# Reading an antibody interface with electric eel galectin

The target is a galectin from the electric eel, *Electrophorus electricus*, possibly a single domain of the protein. Its site combines strands and loops, with aromatic side chains alongside polar groups and accessible backbone.

Target sequence: KCLFSLQNKSYTEPIPGGLKLGQALFFQGVVPSDCERFVIDLKTGTKDDGNIAFHFSACMSHVCCDTFRNRAWEKQYNTAWSPFAKGAAFDMFMVIKQEGYEVIVNGQMFCMFNHRMPLESWFVDQQLTLLSIKWTMLI

The binder is an antibody Fv with a heavy chain (HC) and a light chain (LC), each numbered sequentially.

Starting design: VH: EVQLVQSGAEVKKPGSSVKVSCKASGYTFTDSVMHWVRQAPGQGLEWIGEIAVLYDETKYNQKFKDRATLTVDKSTSTAYMELSSLRSEDTAVYYCARSLLYDGEFAFDVWGQGTLVTVSS VL: DIQMTQSPSSVSASVGDRVTITCKASQSIDDYLAWYQQKPGKSPKLLIYKAGNLQSGVPSRFSDSGSGTDFTLTISSLQPEDFATYFCQQVFSAPLTFGGGTKVEIK

Folding the sequences together gives this model.
């Protein structure tokens, strides 16, 4: 279970128009030299219901992904490898595919997190929890 | 049946190198992170490093990073560990072990039979 | 590096005894702990993964407890085939370090 995030400051930003098939989010940043973990959440809803469609929790040795829905975490999807390193710069795309979220780090396909919440019946403001990450929306 | 079969025992002189192989069968080789662990006689287990087969990328225990090299040959489903500048304290049984890359629990669920490397002057 | 301190280093026990082995991490590893059994001349065998999950084919007399930093492996009723050395391992952060081992011997 990935229960904590490392940050000096949480960063939350709505995603205009919500997420749609074929869109991508682009993250660019540097992992702090003392960072053990960072979290990026793609949240749903405009209220404090707390649902998270895609929880991306990155450690330096592994990455854990999950969905938070109905006041509970679902089944963790783990990758026993991490493309992230302390003090290193990274580029990351989260591409919204029919199957799920395709995550590409430093130009290499890293993992696919299959959709658990219906994409076509959903959208709305997305909130991201960031450390030191520059965000750019691609269309 | 998932199996990891290692190369046979080696006797080496100090200052030389050894390369141990670990052939995987019974599963898709790129679904694994392959780990290397050693055990000196009468001692505990020491993690040397890992290689994510799909990405062909390595991480090393800092103790070994200047002397150990982990590689894979995807065409033969074989992982290799090379240890250079051997010393007598490198005498140990060397194991390969896998963990699943995706949707696994990070534990080493399959181990090779071990390869004894003896370094003697 | 995360240090794993395992105790005791050895225990003498009889068939039918309850055996408890402890493992302490130098920092929180959540529940990312595995336990292995190793018999002389053999490679380690996975018993328990991600603290609390019994590997397929492992008898139910093996169990563990704990999270964070303090973990315990319990053998509820020791059998002749259980005389072996047991290792804990953190699988949270590289280097993926092991405890020093606990040798369970016949009394």
């Amino acid at each position: 279970k990935c229960l904590f995030s490392l940050q000096n400051k949480s960063y939350t930003e709505p995603i205009p128009g919500g997420l749609k098939l074929g869109q991508a989010l682009f993250f660019q940043g540097v992992v702090p030299s003392d960072c053990e973990r960072f979290v990026i959440d793609l949240k749903t809803g405009t209220k404090d219901d707390g649902n998270i469609a895609f929880h991306f929790s990155a450690c330096m040795s592994h990455v854990c992904c999950d969905t938070f829905r109905n006041r509970a975490w679902e089944k963790q999807y783990n990758t026993a490898w991490s493309p992230f390193a302390k003090g290193a710069a990274f580029d990351m795309f989260m591409v919204i595919k029919q199957e799920g979220y395709e995550v590409i780090v430093n130009g290499q396909m890293f993992c696919m997190f299959n959709h658990r919440m219906p994409l076509e019946s959903w959208f709305v403001d997305q909130q991201l929890t960031l450390l030191s990450i520059k965000w750019t929306m691609l269309i | 049946e998932v199996q990891l079969v290692q190369s046979g025992a080696e006797v080496k002189k100090p200052g030389s190198s050894v390369k141990v192989s670990c052939k995987a069968s019974g599963y898709t080789f790129t679904d694994s992170v392959m780990h290397w662990v050693r055990q000196a006689p009468g001692q505990g287990l020491e993690w040397i490093g890992e290689i994510a087969v799909l990405y062909d990328e390595t991480k090393y225990n800092q103790k070994f990073k200047d002397r150990a090299t982990l590689t894979v040959d995807k065409s033969t489903s074989t992982a290799y560990m090379e240890l250079s500048s051997l010393r007598s304290e490198d005498t140990a049984v060397y194991y390969c072990a896998r963990s699943l890359l995706y949707d696994g629990e990070f534990a080493f669920d399959v181990w090779g039979q071990g390869t004894l490397v003896t370094v003697s002057s | 590096d995360i240090q794993m301190t395992q105790s005791p280093s050895s225990v003498s026990a009889s068939v039918g005894d309850r055996v408890t082995i402890t493992c302490k991490a130098s920092q929180s590893i959540d529940d990312y702990l595995a336990w292995y059994q190793q018999k002389p001349g053999k490679s380690p065998k996975l018993l328990i993964y991600k603290a609390g999950n019994l590997q397929s084919g492992v008898p139910s007399r093996f169990s563990d407890s704990g999270s964070g930093t303090d973990f315990t492996l319990t053998i509820s009723s020791l059998q002749p085939e259980d005389f072996a050395t047991y290792f804990c391992q953190q699988v949270f952060s590289a280097p993926l370090t092991f405890g020093g081992g606990t040798k369970v011997e016949i009394k």

At the start, HC CDR2 gathers around target Trp81, HC CDR3 follows target Lys75 through Ala80, and LC CDR3 meets target Ser61 and His62. All structures and binding outcomes here are computed, and none has been checked by experiment. Each variant is made from, and compared with, the best design so far, called the working design.

## HC A52G

HC Ala52 rests against target Trp81. Does glycine improve predicted binding, or is it a liability?

It is a serious liability, and the complex cannot be modelled reliably. Glycine removes the methyl group and loosens the backbone, either of which could unsettle CDR2 around the tryptophan.

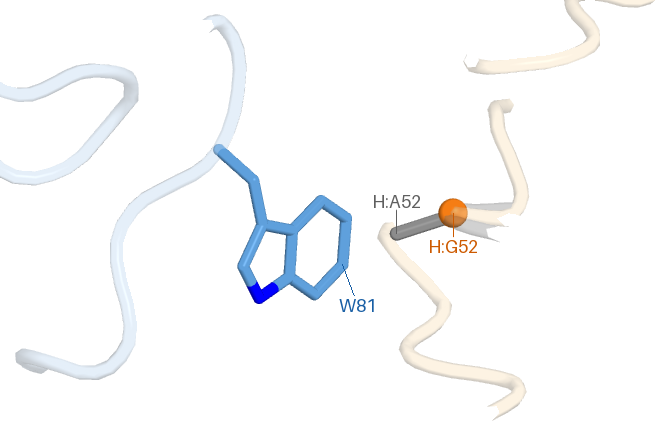
HC A52G is overlaid on the working design's pose, with the old side chain gray, the new residue orange and target Trp81 blue. Each close-up shows one of several predicted models, with close polar atoms joined by dashes; a bond that most other predictions lack is treated as absent in the text.

## HC Y55R

In CDR2, HC Tyr55 lies against target Trp81 and Phe110 and hydrogen-bonds to the latter's backbone. Does arginine send predicted binding up, down or neither?

Far down, with no dependable placement of the binder. A flexible, charged side chain is probably a poor substitute for a ring on this aromatic patch.

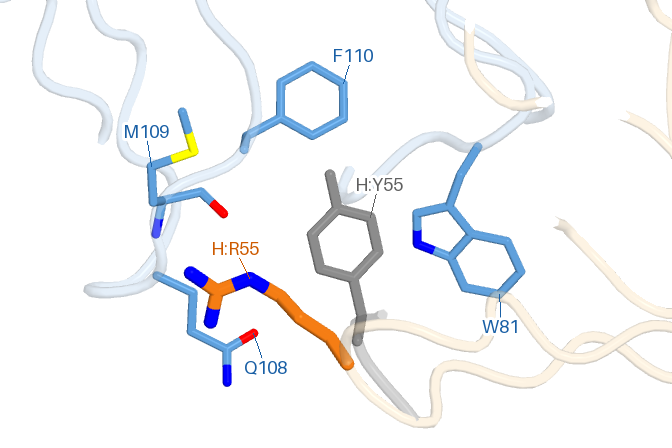
HC Y55R is overlaid on the working pose beside target Trp81 and Phe110.

## HC T58Y

HC Thr58, also in CDR2, only grazes target Trp81. Suppose tyrosine takes its place: is that an upgrade for predicted binding?

No, a large downgrade, and the binding geometry becomes uncertain. So slight an original contact does not explain this, though a bulky ring might disturb its neighbors.

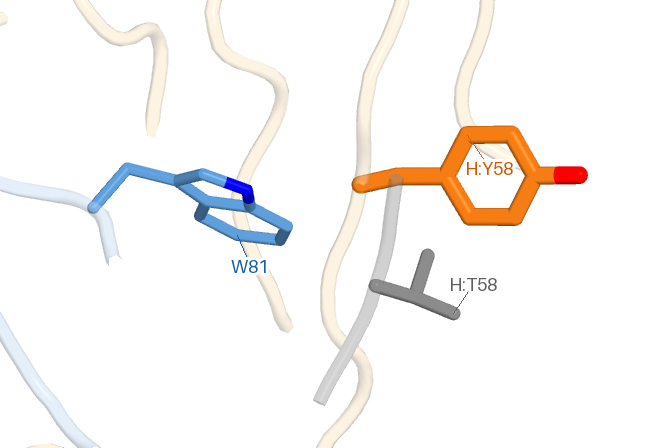
HC T58Y is shown with target Trp81.

## HC K59Y

HC Lys59 in CDR2 touches target Trp81 and hydrogen-bonds to the backbone of target Met60 and Ser82. Is tyrosine tolerated without loss of predicted affinity?

No, the predicted loss is large, and no trustworthy arrangement emerges. Lysine offers a slender hydrocarbon stem with a tip suited to backbone carbonyls, a combination that a rigid ring probably cannot reproduce.

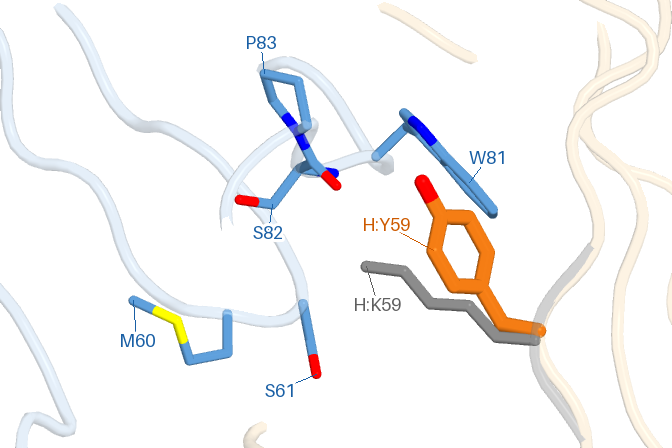
HC K59Y is overlaid on the working pose near target Met60, Trp81 and Ser82.

## HC Y55P

Proline now replaces HC Tyr55, the ring against target Trp81 and Phe110. Should we expect weaker binding than with the working design?

Yes, the prediction is much weaker, without a credible docking position. Proline lacks the aromatic ring's reach and may also distort the loop.

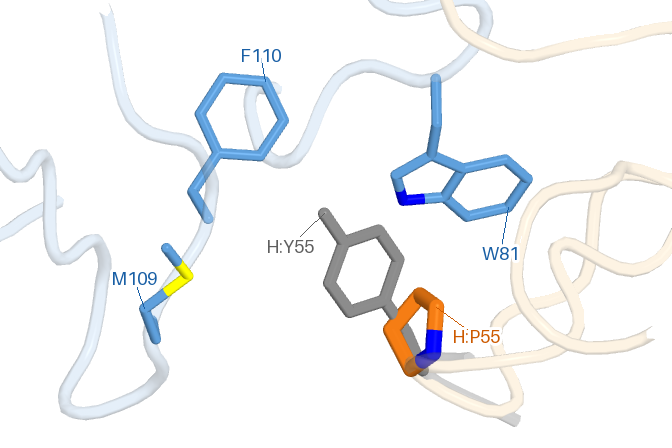
HC Y55P is overlaid on the working pose beside target Trp81, Met109 and Phe110.

## HC A52L

Leucine puts a larger hydrophobic group where HC Ala52 meets target Trp81. Does that help modelled binding or hurt it?

It hurts greatly, leaving the new contacts unresolved. Since glycine also fares badly, the position seems to need a side chain but to have room only for a compact one.

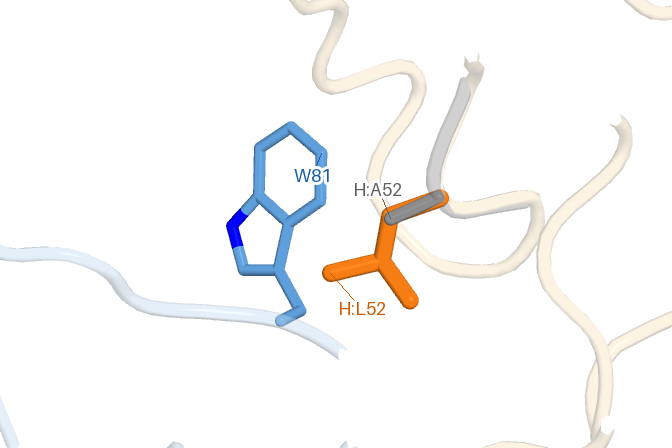
HC A52L is overlaid on the working pose next to target Trp81.

## HC L101T

In CDR3, HC Leu101 leans on target Thr79 and shares a backbone hydrogen bond with target Ala80. With threonine, is predicted binding up, down or flat?

Sharply down, and the binder's position is uncertain. Threonine could in principle keep the backbone bond, so its shorter, more polar, beta-branched side chain is the likelier problem.

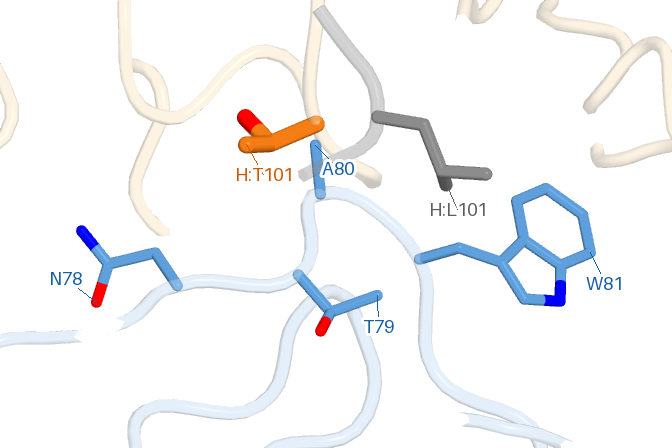
HC L101T is overlaid on the working pose along target Asn78 through Trp81.

## HC Y102I + HC F106N + LC F92T

These replacements span both CDR3 loops. HC Tyr102 contacts target Tyr77, Thr79 and Cys111 and hydrogen-bonds to the backbone of target Phe110. HC Phe106 covers target His62, Asn78 and Ala80, while the backbone of LC Phe92 bonds to that histidine. Would isoleucine, asparagine and threonine, respectively, upgrade predicted binding?

No, they are a major downgrade, yielding no reliable complex. Losing three rings plausibly strips away much of the packing surface, but no single replacement can be blamed.

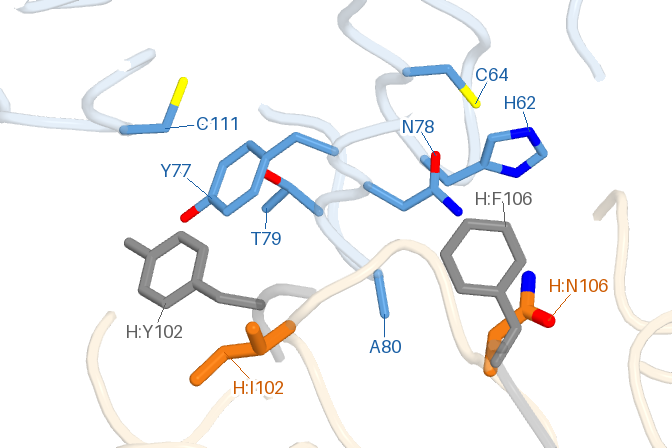
HC Y102I + HC F106N are overlaid on the working pose near target His62, Tyr77 through Ala80, and Cys111.

## HC Y55F

Phenylalanine removes the hydroxyl from HC Tyr55, which touches target Trp81 and Phe110 and bonds to the latter's backbone. Is this tolerated without loss of predicted affinity?

Yes, and predicted affinity even improves greatly. The ring keeps both aromatic partners while the hydrogen bond disappears. Taken with arginine and proline, this suggests that the ring is what matters, and that the hydroxyl costs more to bury than its bond repays. HC Y55F joins the working design.

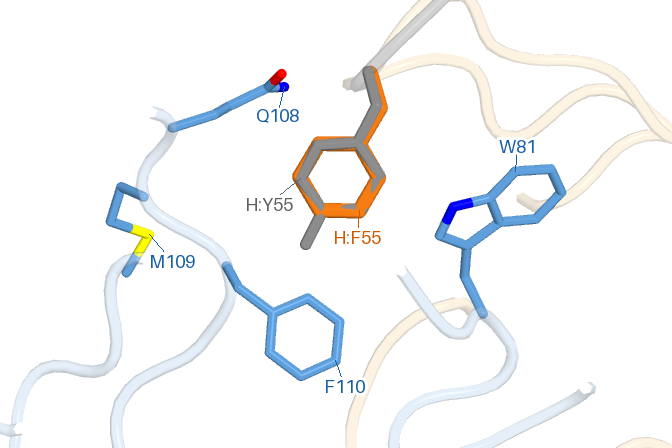
HC Y55F is shown with target Trp81, Gln108, Met109 and Phe110.

## HC D103S

HC Asp103 in CDR3 forms a salt bridge with target Lys75, touches target Tyr77 and pairs its backbone with that of target Asn78. Is the serine variant expected to bind worse?

Yes, it is predicted to bind worse, so aspartate stays. Serine merely brushes target Asn78. Elsewhere HC Phe106 gains contact with target Thr79, and LC Phe92 with target His62, but HC Val33, Glu50 and Tyr102 lose target Ala80, Trp81 and Tyr77, respectively. Removing the charge pair may let the interface shift.

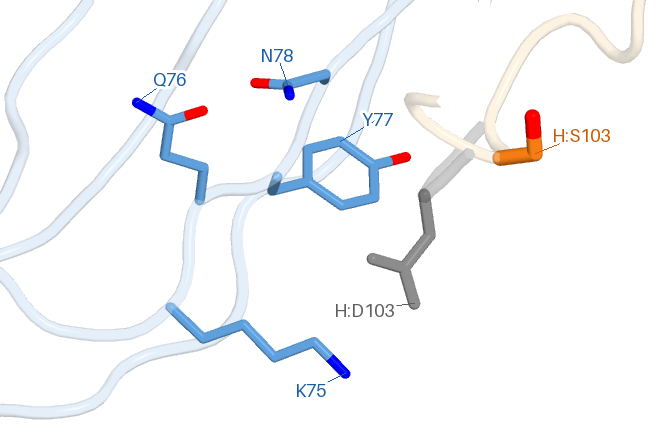
HC D103S is shown with target Lys75 through Asn78.

## HC Y102V

Valine shortens HC Tyr102, which spans target Tyr77, Thr79 and Cys111 and reaches the backbone of target Phe110. Is this a gain or a liability for predicted binding?

A severe liability, with no convincing bound arrangement. Valine is hydrophobic but probably too short to cover this strand surface, and it has no hydroxyl to offer.

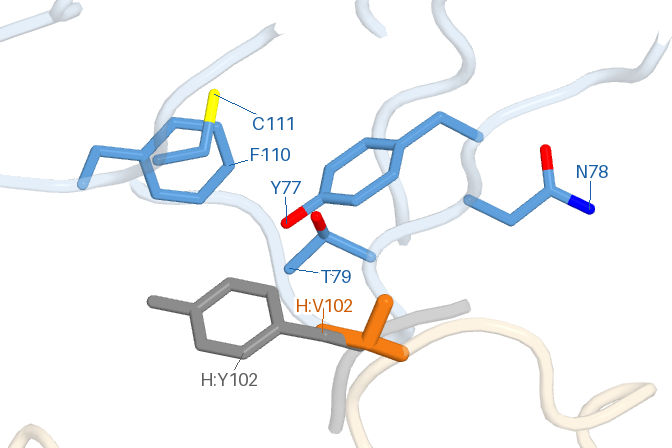
HC Y102V is shown with target Tyr77, Thr79, Phe110 and Cys111.

## HC Y102R

Arginine brings length and hydrogen-bond donors to where HC Tyr102 meets target Tyr77, Thr79 and Cys111. Does predicted binding rise, fall or hold?

It falls steeply, and the contacts cannot be assigned with confidence. Reach alone appears insufficient, which together with valine points to a preference for a flat, uncharged ring.

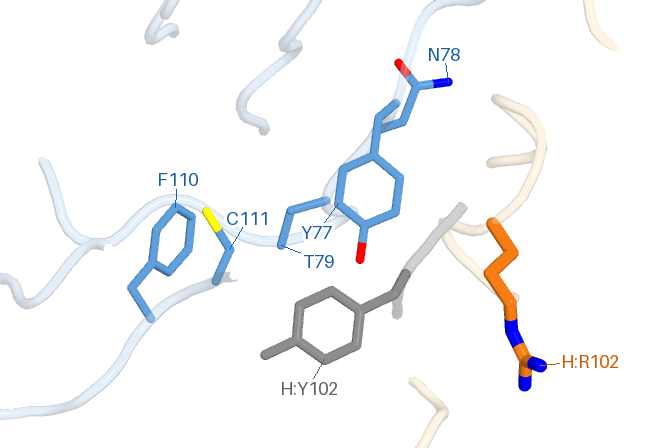
HC Y102R is overlaid on the working pose near target Tyr77, Thr79, Phe110 and Cys111.

## HC F106L

HC Phe106 sits against target His62, Asn78 and Ala80. Suppose leucine is swapped in: would predicted binding get an upgrade?

Yes, an upgrade. Leucine keeps the same partners, and LC Phe92 now also nestles against target His62. A smaller hydrophobic side chain may let both chains fit better around the histidine. HC F106L is carried forward.

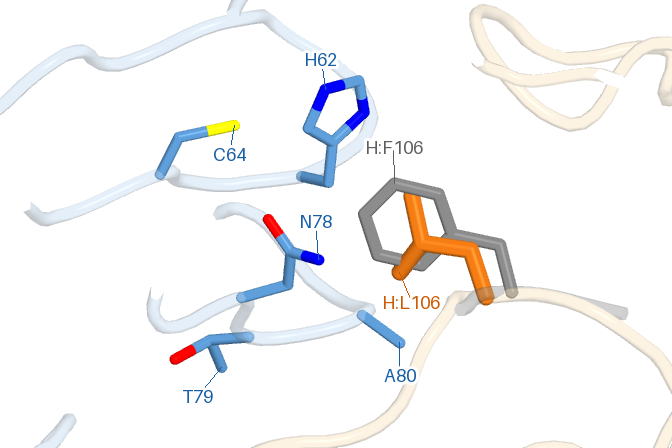
HC F106L is shown with target His62, Asn78 and Ala80.

## HC D103S alongside HC Leu106

In this working design, HC Asp103 still pairs with target Lys75 and contacts target Tyr77 and Asn78. Is serine tolerated here without loss of predicted affinity?

Yes, predicted affinity is about the same, though the working design keeps aspartate. Serine makes no lasting contact, and hydrogen bonds vanish between HC Gly104 and target Asn78 and between LC Tyr32 and target Gln76. The contacts do not explain this tolerance, but the replacement's cost apparently depends on its surroundings.

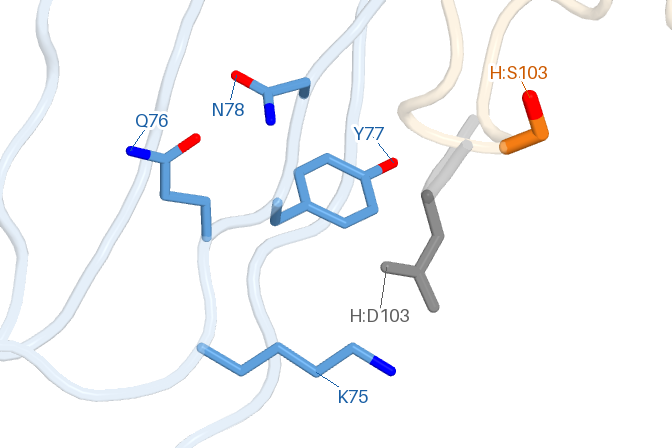
HC D103S is shown beside target Lys75, Gln76, Tyr77 and Asn78.

## HC T58A + HC S99T + LC L96F

HC Thr58 skims target Trp81. In the CDR3 loops, HC Ser99 just reaches target Ala80, and LC Leu96 has no regular target partner. Should alanine, threonine and phenylalanine, respectively, worsen predicted binding?

No, the variant is predicted to bind better and becomes the working design. HC Ala58 and Thr99 remain marginal contacts, while LC Phe96 now rests on target Ser61. HC Val33 also gains target Trp81, though HC Lys59 loses its bond to target Met60. The new ring may fill spare space, but the credit belongs to the set.

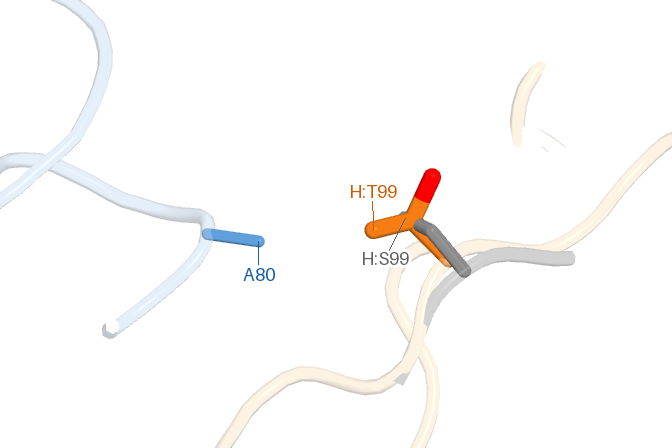
HC S99T is shown with target Ala80.

## HC A52P + HC L54N + HC D103S

HC Ala52 touches target Trp81, nearby HC Leu54 has no consistent partner, and HC Asp103 engages target Lys75, Tyr77 and Asn78. Do proline, asparagine and serine, respectively, improve predicted binding, or are they a liability?

They are a liability and are not kept. HC Pro52 retains the tryptophan contact and the HC Asn54 backbone bonds to target Gln108, but HC Ser103 disengages. HC Phe55, Lys59 and Leu101 gain target Gln108, Met60 and Trp81, respectively. Meanwhile HC Val33 and Glu50 lose the tryptophan, and the valine also loses target Ala80. The losses may outweigh the gains, though the replacements' effects cannot be separated.

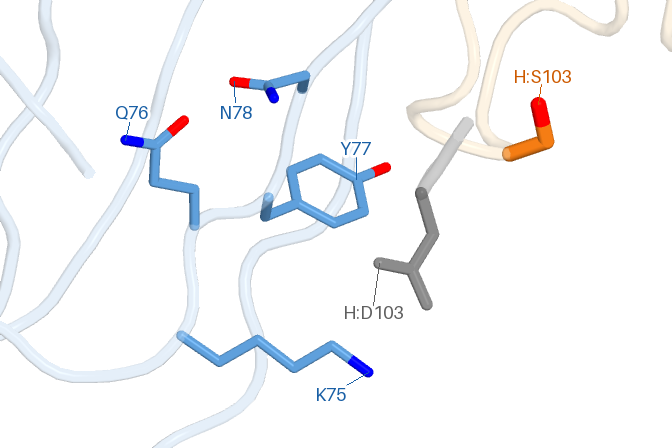
HC D103S is shown against target Lys75 through Asn78.

## The resulting design

The best design carries HC Y55F + HC T58A + HC S99T + HC F106L + LC L96F. It is predicted to bind far better than the start, and its interface is modelled with confidence.

Final sequence: VH: EVQLVQSGAEVKKPGSSVKVSCKASGYTFTDSVMHWVRQAPGQGLEWIGEIAVLFDEAKYNQKFKDRATLTVDKSTSTAYMELSSLRSEDTAVYYCARTLLYDGELAFDVWGQGTLVTVSS VL: DIQMTQSPSSVSASVGDRVTITCKASQSIDDYLAWYQQKPGKSPKLLIYKAGNLQSGVPSRFSDSGSGTDFTLTISSLQPEDFATYFCQQVFSAPFTFGGGTKVEIK

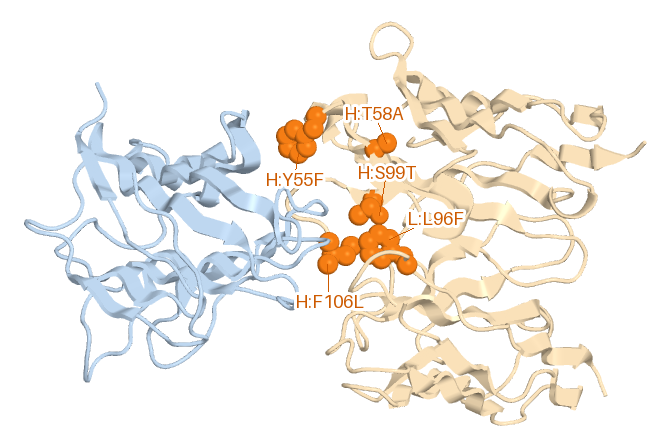
The whole final complex shows the target in pale blue and the binder in pale orange, with side chains that differ from the start as orange spheres.

## What this target wants

Around target Trp81 and Phe110, the predictions favor a close fit from HC CDR2: phenylalanine at 55, compact alanine at 52, and lysine at 59, which also reaches the target backbone.

Along target Tyr77 through Ala80, they favor an HC CDR3 that combines backbone hydrogen bonds with leucine at 101 and tyrosine at 102. Leucine is preferred to phenylalanine at HC 106, beside target His62. Aspartate at HC 103, opposite target Lys75, is the safer choice, although serine matches it in one setting. LC CDR3 holds target Ser61 and His62 through its backbone, and LC Phe96 is supported as part of a set with HC Ala58 and Thr99.

The predictions disfavor losing the ring at HC 55 or 102, glycine or leucine at HC 52, tyrosine at HC 58 or 59, and threonine at HC 101. On the target's aromatic patch, they favor a plain hydrophobic ring even at the price of a hydrogen bond.